# Shaping a nanobody against a bacterial cupin

The nanobody in this post covers a mixed surface on a bacterial Cupin 2 domain-containing protein. A long loop presents aromatic rings followed by acidic side chains, and the neighboring strands add hydrophobic and charged patches.

Target sequence: MSNLFADLPPEGAAEEAFATLLTAPGARIERIVSRGQASPPGFWYDQDEDEWVAVLAGAATLRFEDTPAPLNLTAGDHVWIAAHRRHRVEATADPTIWLAVHLARG

Starting nanobody: QVQLQESGGGLVEAGGSLRLSCLGSGLLSVFIQVGWFRQAPGKEREFVASITNLGGTTNYADSVKGRFTISRDNAKNTVYLQMSSLKPEDTAVYYCAGLGPPPYSVWGQGTQVTVSS

Co-folded model of the target and the binder:
């Protein structure tokens, strides 16, 4: 038995932590814990898989290259990110707990 | 945690070529993307190129398009940056980064590239 809110990385950790919760054909589920980290300047993710991601605790700012306004997420918010829709994380609160599901494109 | 080690930097004359390598202590496939960034003296670190783990989708900064090529060799657990037609303005410390899941990133210590006139 595991709790998504337990066993967080220490306060002040330089890097985020993630854990793979499930690997199955065509799907991967991860918990990610952020503590103020953001994507490197000028970098956009261009992922090969679709992603569903939810913020379970905390807050984050997500930006899509195709959309001028940022997307501000708080606990309970979720978003679908299609493969190759370029995006970056601009800010995270300390702590922010994410649940991400990556789906292979069929 | 995967650690990254860059190599292949050095001194080269303008117009020359170098190939940088980024080797992971563990599988680079744990990252969504692997990228190259650079930092010239007195300037901020800037994006150069990236390659996705699964589909091999590449992205380049406008300043290097047509001159630099990012690639990977999964059997060697290595990502390469082939630099051609080098210019003095390409002089910088080049960093490899493992990227993903967002915003998770891991950085190498860098390799110096110096392009002389």
């Amino acid at each position: 038995m595991s709790n998504l809110f337990a066993d967080l990385p220490p306060e002040g950790a330089a890097e985020e932590a993630f854990a793979t919760l499930l690997t199955a054909p065509g799907a991967r589920i991860e918990r990610i814990v952020s503590r103020g980290q953001a994507s490197p300047p000028g970098f956009w993710y261009d992922q090969d898989e679709d992603e569903w991601v939810a913020v379970l605790a905390g807050a984050a700012t997500l930006r899509f290259e195709d959309t001028p306004a940022p997307l501000n997420l708080t606990a309970g918010d979720h978003v679908w990110i299609a493969a190759h829709r370029r995006h970056r994380v601009e800010a995270t609160a300390d702590p922010t707990i994410w649940l991400a599901v990556h789906l292979a494109r069929g | 945690q995967v650690q990254l080690q860059e190599s292949g930097g050095g001194l080269v004359e303008a117009g020359g070529s170098l190939r940088l390598s980024c080797l992971g202590s563990g599988l680079l496939s744990v990252f969504i993307q692997v990228g190259w960034f650079r930092q010239a003296p007195g300037k901020e670190r800037e994006f150069v190129a990236s390659i996705t783990n699964l589909g091999g989708t590449t992205n380049y900064a406008d300043s290097v398009k047509g001159r630099f090529t990012i690639s990977r060799d999964n059997a060697k657990n290595t990502v390469y940056l082939q630099m051609s037609s080098l210019k003095p303005e390409d002089t910088a410390v080049y960093y490899c980064a493992g990227l993903g899941p967002p915003p998770y990133s891991v950085w190498g210590q860098g390799t110096q590239v110096t392009v002389s006139s």

All structures and binding effects here are computed rather than measured, so they may be mistaken. Each round edits the baseline, the best design so far. Numbering is sequential along each chain rather than by an antibody scheme, and CDR1 to CDR3 are the nanobody's binding loops.

## Round 1: Q33→F + N59→E + P102→M

In CDR1, Q33 rests on target F43 and Y45 and hydrogen-bonds to D46's backbone. CDR2's N59 bonds to target D46 and R86, while CDR3's P102 touches target Y45. What happens when all three change?

Result: The combination is predicted to be strongly deleterious. No reliable pose emerges, and no single swap can be blamed.

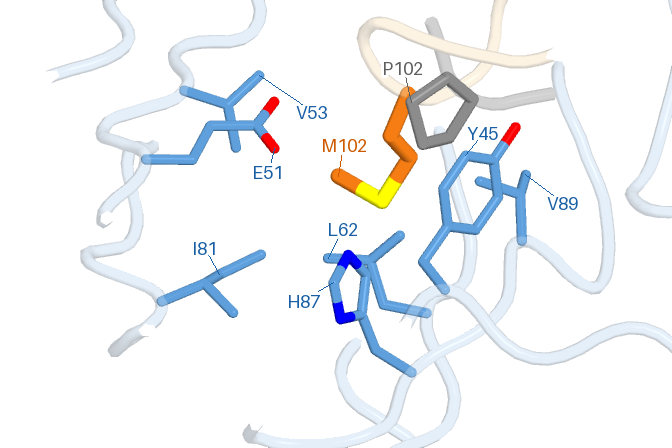
P102→M near target Y45, E51 and H87, with the old side chain gray, the new one orange and target residues blue. Here and below, any dashes link polar atoms that lie close in one sampled model; the text follows the consensus of the predictions, so the two can differ.

## Round 2: N59→W

How does tryptophan compare with the binder amide that bridges target D46 and R86?

Result: It is expected to reduce affinity sharply. The complex cannot be modelled with confidence, but a bulky indole probably cannot reproduce that bridge.

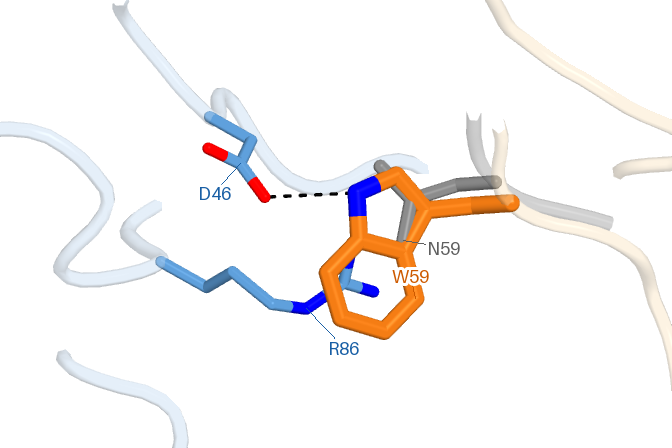
N59→W beside target D46 and R86.

## Round 3: T52→R

CDR2's T52 hydrogen-bonds to target D48. What does arginine do beside this acid?

Result: The swap is predicted to be highly deleterious, leaving no trustworthy pose. Despite its complementary charge, arginine may be too long for the space.

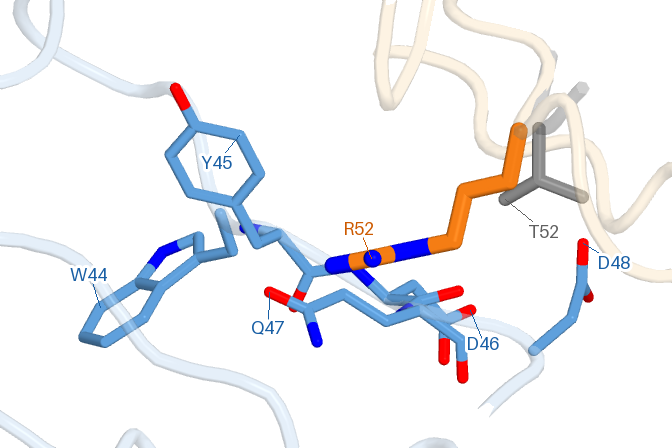
T52→R, laid onto the earlier design's pose, near target D46, Q47 and D48.

## Round 4: I32→A + T52→S + G55→E

Binder I32, in CDR1, touches target Y45 and Q47. In CDR2, T52 and the backbone of G55 bond to target D48. What comes of trimming two side chains and adding an acid?

Result: The trio is expected to enhance affinity and becomes the baseline. A32 still touches target Q47, both CDR2 positions keep their bonds, and E55 adds a hydrogen bond to target H84. That may outweigh repulsion from nearby D48, though no swap is tested alone.

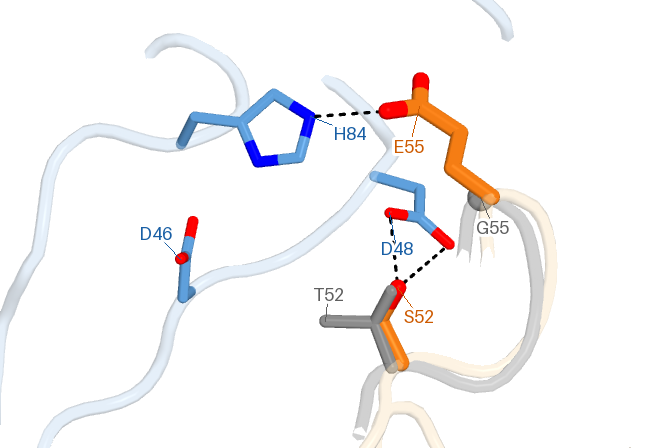
G55→E and T52→S with target D46, D48 and H84.

## Round 5: Y104→N

CDR3's Y104 lies against target E16, A17 and F18. How does a small amide fare there?

Result: A large reduction in affinity is expected. N104 touches F18 and makes backbone bonds to target E16 and Y45, but binder P101 leaves target F18 and I32. The lost packing may cost more than those bonds return.

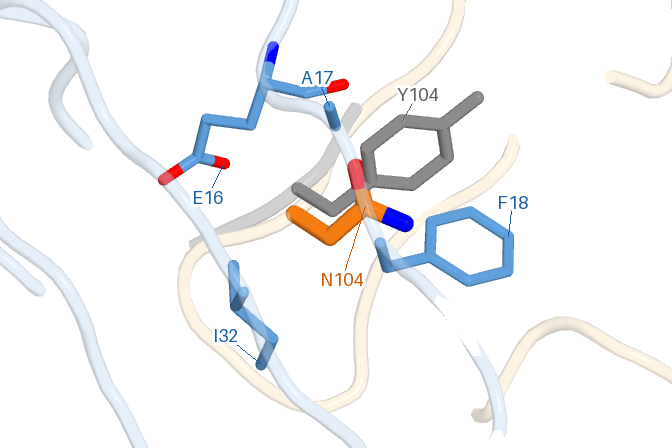
Y104→N near target E16, A17, F18 and I32.

## Round 6: L54→R

CDR2's L54 touches target D48 and E49, its backbone bonded to D48. What does a positive charge change?

Result: The swap is predicted to be neutral, so the baseline stands. R54 keeps those contacts and forms a salt bridge with E49, perhaps just repaying the cost of stripping water from the charges.

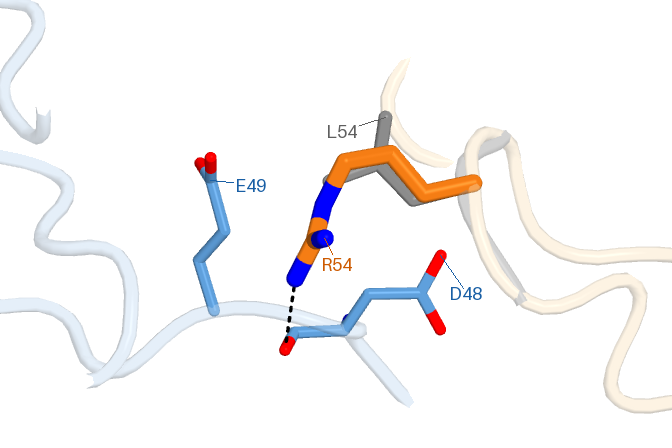
L54→R beside target D48 and E49.

## Round 7: L99→S

L99, in CDR3, leans on target F43. What if it becomes small and polar?

Result: Serine is predicted to be strongly deleterious. It finds no lasting contact, and binder Q33 loses its packing against target F43 and Y45. Leucine likely supports this whole aromatic patch.

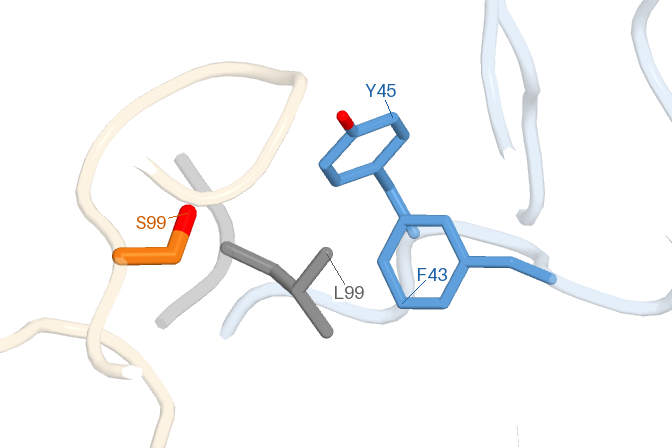
L99→S near target F43 and Y45.

## Round 8: L54→H + G100→F + P102→K

Binder L54 meets target D48 and E49. In CDR3, G100 grazes target Y45, and P102 rests on Y45 and Q47. How do two aromatic rings and a lysine compare?

Result: Together they are expected to reduce affinity greatly. H54 loses target E49, F100 reaches target F18, and K102 pairs with target E51. Binder P101 loses target F18 and E30, suggesting a costly loop rearrangement that cannot be assigned to one swap.

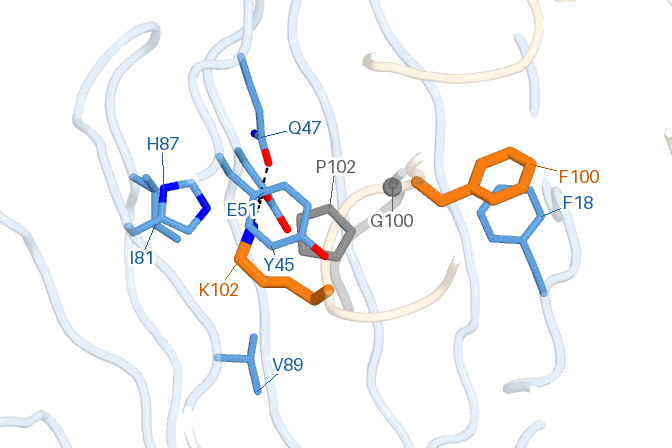
P102→K and G100→F among target F18, Y45, E51 and H87.

## Round 9: E55→N

Binder E55 bonds to target H84 but sits beside the like-charged D48. What follows from a shorter, uncharged side chain?

Result: The prediction is strongly deleterious, with no dependable pose. Losing the H84 bond would be only a partial explanation, since the starting design docks with glycine here.

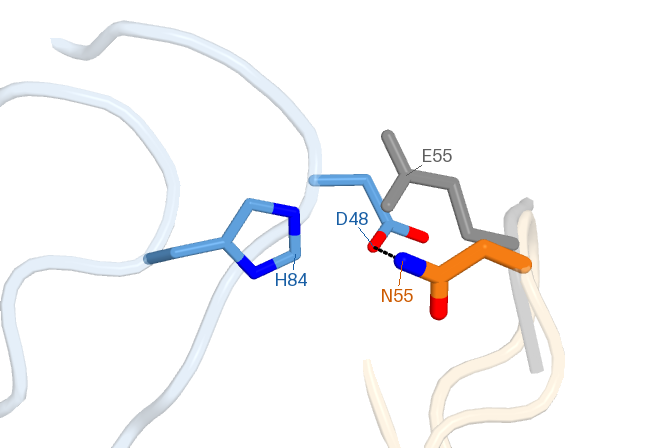
E55→N with target D48 and H84.

## Round 10: P103→A

CDR3's P103 sits against target V89 and W98. What happens without its ring?

Result: Alanine is predicted to be beneficial and joins the baseline. It retains W98, while binder G100 gains a backbone bond to target Y45, and binder E55 and T57 settle against target H84. Some packing is lost elsewhere, but the freer loop may seat better.

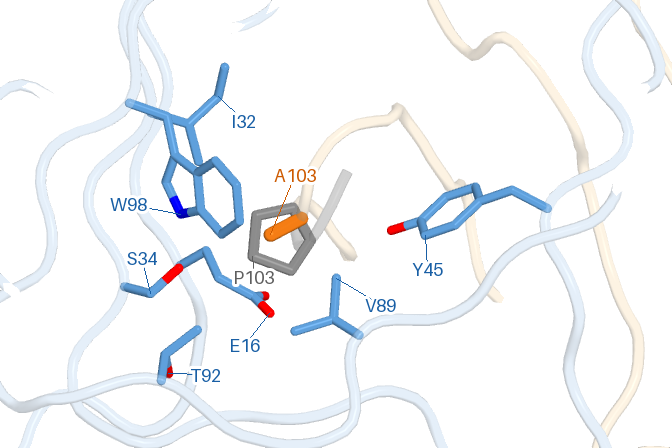
P103→A near target Y45, V89 and W98.

## Round 11: P102→G

Binder P102 now nestles among target I32, V53, W98 and A100. How does glycine do in its place?

Result: This is expected to reduce affinity substantially. G102 makes a backbone bond to target Y45 but gives up the hydrophobic contacts. Proline probably supplies both filling and stiffness.

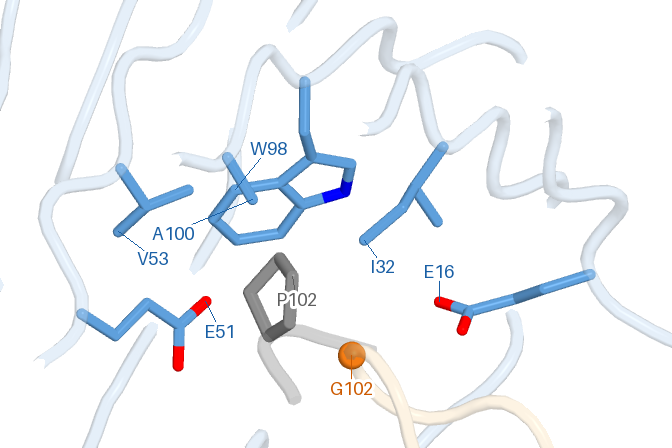
P102→G among target I32, V53, W98 and A100.

## Round 12: P102→G + A103→G + Y104→G

Beside binder P102 and its hydrophobic patch, A103 touches target W98, and Y104 meets target F18, I32 and Y45. What does a run of glycines do?

Result: It is predicted to be highly deleterious. G102 only brushes target V89, and the other two hold no stable contact. The stretch is probably too bare and too mobile.

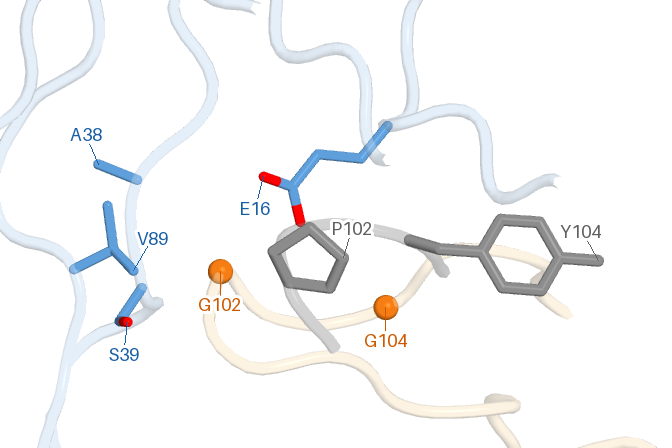
P102→G and Y104→G, with the old binder laid onto the new pose, near target E16, A38, S39 and V89.

## Round 13: L54→R

Binder L54 still touches target D48 and E49. How does arginine fare with A103 in the baseline?

Result: This time it is predicted to be deleterious. The E49 salt bridge forms again and nothing else shifts, so the contacts do not explain the decline.

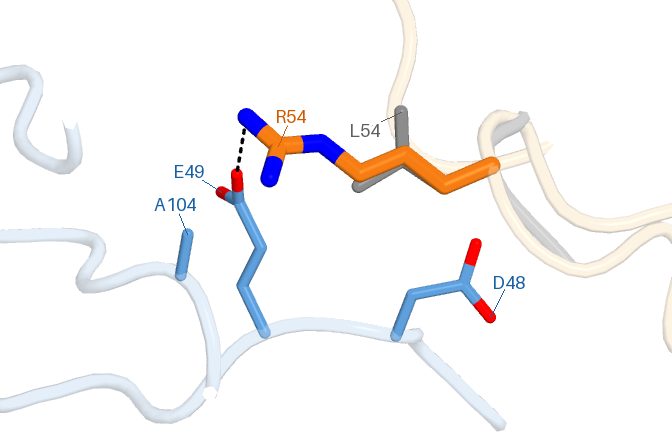
L54→R with target D48, E49 and A104.

## Round 14: Y104→N

Binder Y104 now rests on target F18 and I32, its backbone bonded to Y45. What does asparagine do in this setting?

Result: The swap is expected to enhance affinity and is carried forward. N104 bonds to target E16 through both backbone and side chain, and binder P102 gains target E16 and F18. Only P103→A separates this from round 5, so alanine may let the loop accommodate the amide.

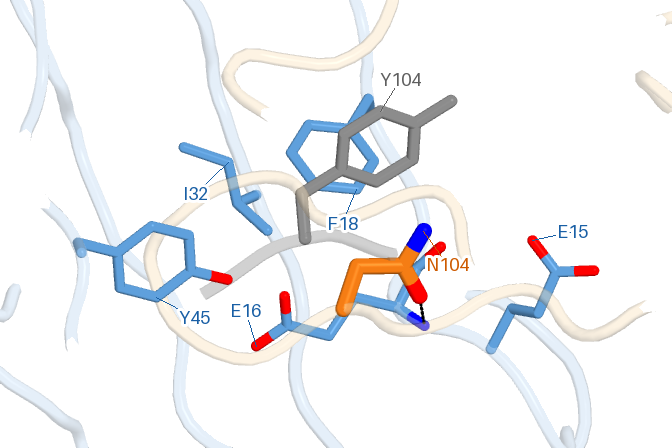
Y104→N near target E15, E16, F18 and Y45.

## Round 15: L54→R + P101→V + V106→Y

Binder L54 contacts target D48 and E49. In CDR3, P101 touches target Y45 and Q47, and V106 touches target E15. What is their joint replacement worth?

Result: The set is predicted to be strongly deleterious. R54, V101 and Y106 reach target E49, E51 and F18 respectively, while binder P102 loses F18. Lost proline rigidity could matter, but the contacts reveal no clear culprit.

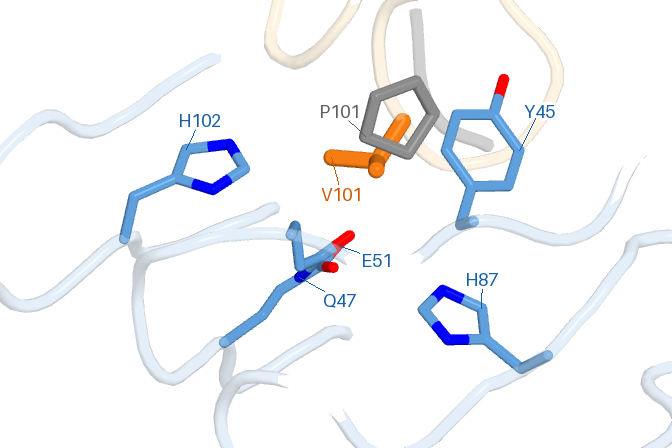
P101→V beside target Y45, Q47 and E51.

## Round 16: L99→G

Binder L99 now covers target P40 and F43. What if its side chain goes entirely?

Result: A steep reduction in affinity is expected. G99 merely skims target Y45, and binder P102 loses target E16 and F18. As with serine, a hydrophobic anchor seems to be missing.

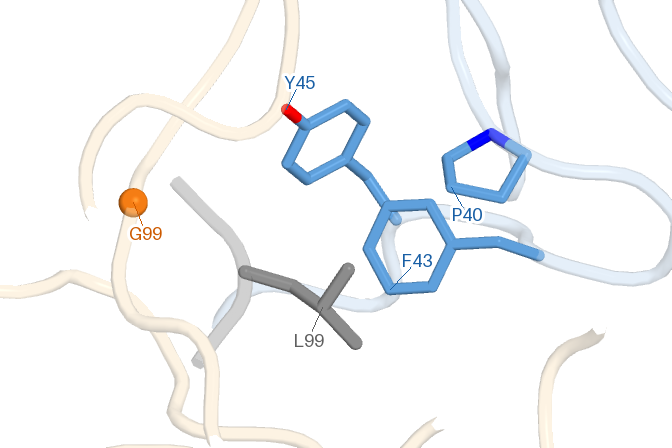
L99→G near target P40, F43 and Y45.

## Round 17: S105→A

CDR3's S105 makes only glancing contact with target E15 and P40. Does its hydroxyl matter?

Result: Removing it is predicted to be deleterious. A105 settles against P40, but binder N104 loses its side-chain bond to target E16, and binder V106 leaves E15. Serine may help position its neighbors.

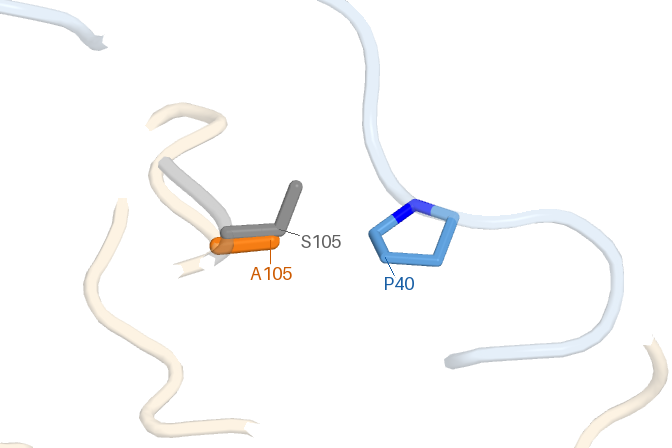
S105→A beside target P40.

## Round 18: S105→L

Binder S105 remains at the edge of target E15 and P40. How about a larger hydrophobe?

Result: Leucine is expected to reduce affinity severely. It touches P40 and makes a backbone bond to target E16, but binder L99 loses P40 and binder Q33 loses target F43. The added bulk may displace more useful contacts.

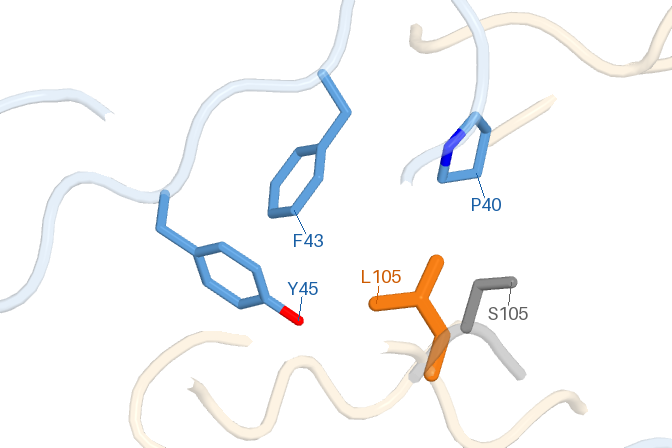
S105→L near target P40, F43 and Y45.

## Round 19: G100→R

Binder G100 contacts the target through a backbone bond to Y45. What happens with a long, positive side chain here?

Result: Arginine is predicted to be beneficial and enters the baseline. R100 keeps that bond, lies against target F18 and forms a salt bridge with target E30. These gains likely outweigh repulsion from target R28.

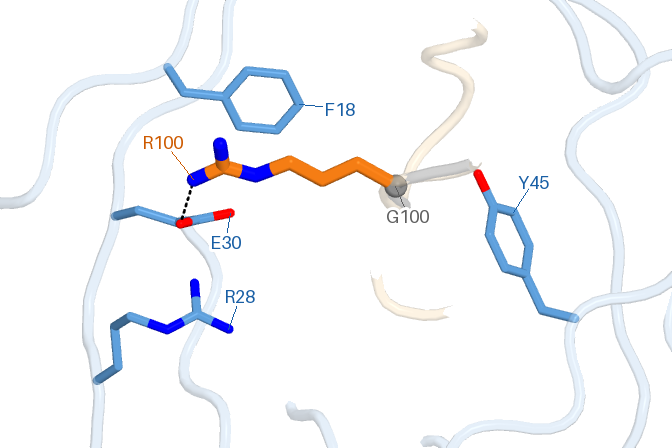
G100→R among target F18, R28, E30 and Y45.

## The best design: I32→A + T52→S + G55→E + G100→R + P103→A + Y104→N

Final nanobody: QVQLQESGGGLVEAGGSLRLSCLGSGLLSVFAQVGWFRQAPGKEREFVASISNLEGTTNYADSVKGRFTISRDNAKNTVYLQMSSLKPEDTAVYYCAGLRPPANSVWGQGTQVTVSS

Together, the swaps from rounds 4, 10, 14 and 19 are expected to enhance affinity greatly over the start, and the interface is modelled with confidence.

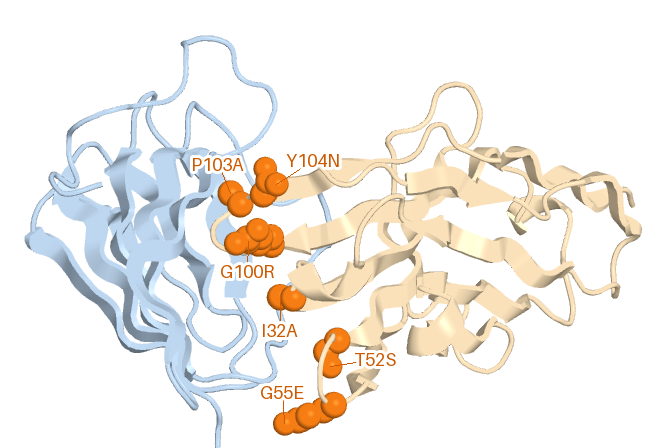
The final complex, with the target pale blue, the binder pale orange and side chains that differ from the start as orange spheres.

## What this target wants

Around target D46, D48, H84 and R86, the predictions favor well-placed hydrogen bonds from CDR2: a small hydroxyl at 52, glutamate at 55 and asparagine at 59. Acidic surroundings alone do not justify arginine, which is disfavored at binder 52 and neutral at best at 54.

Over target P40, F43 and Y45, they favor keeping binder L99, part of a contact patch with Q33 and the untested framework residues F37, F47 and W107.

Further along CDR3, they favor arginine at 100 to reach target E30 and F18, proline at 102 against hydrophobic residues, alanine at 103 and serine at 105. Asparagine at 104 is favored only once A103 is present, so a rejected swap can deserve another try after its neighbor changes. The predictions argue against bulk at binder 59 or 105, shrinking L99, and glycines at the tip of CDR3.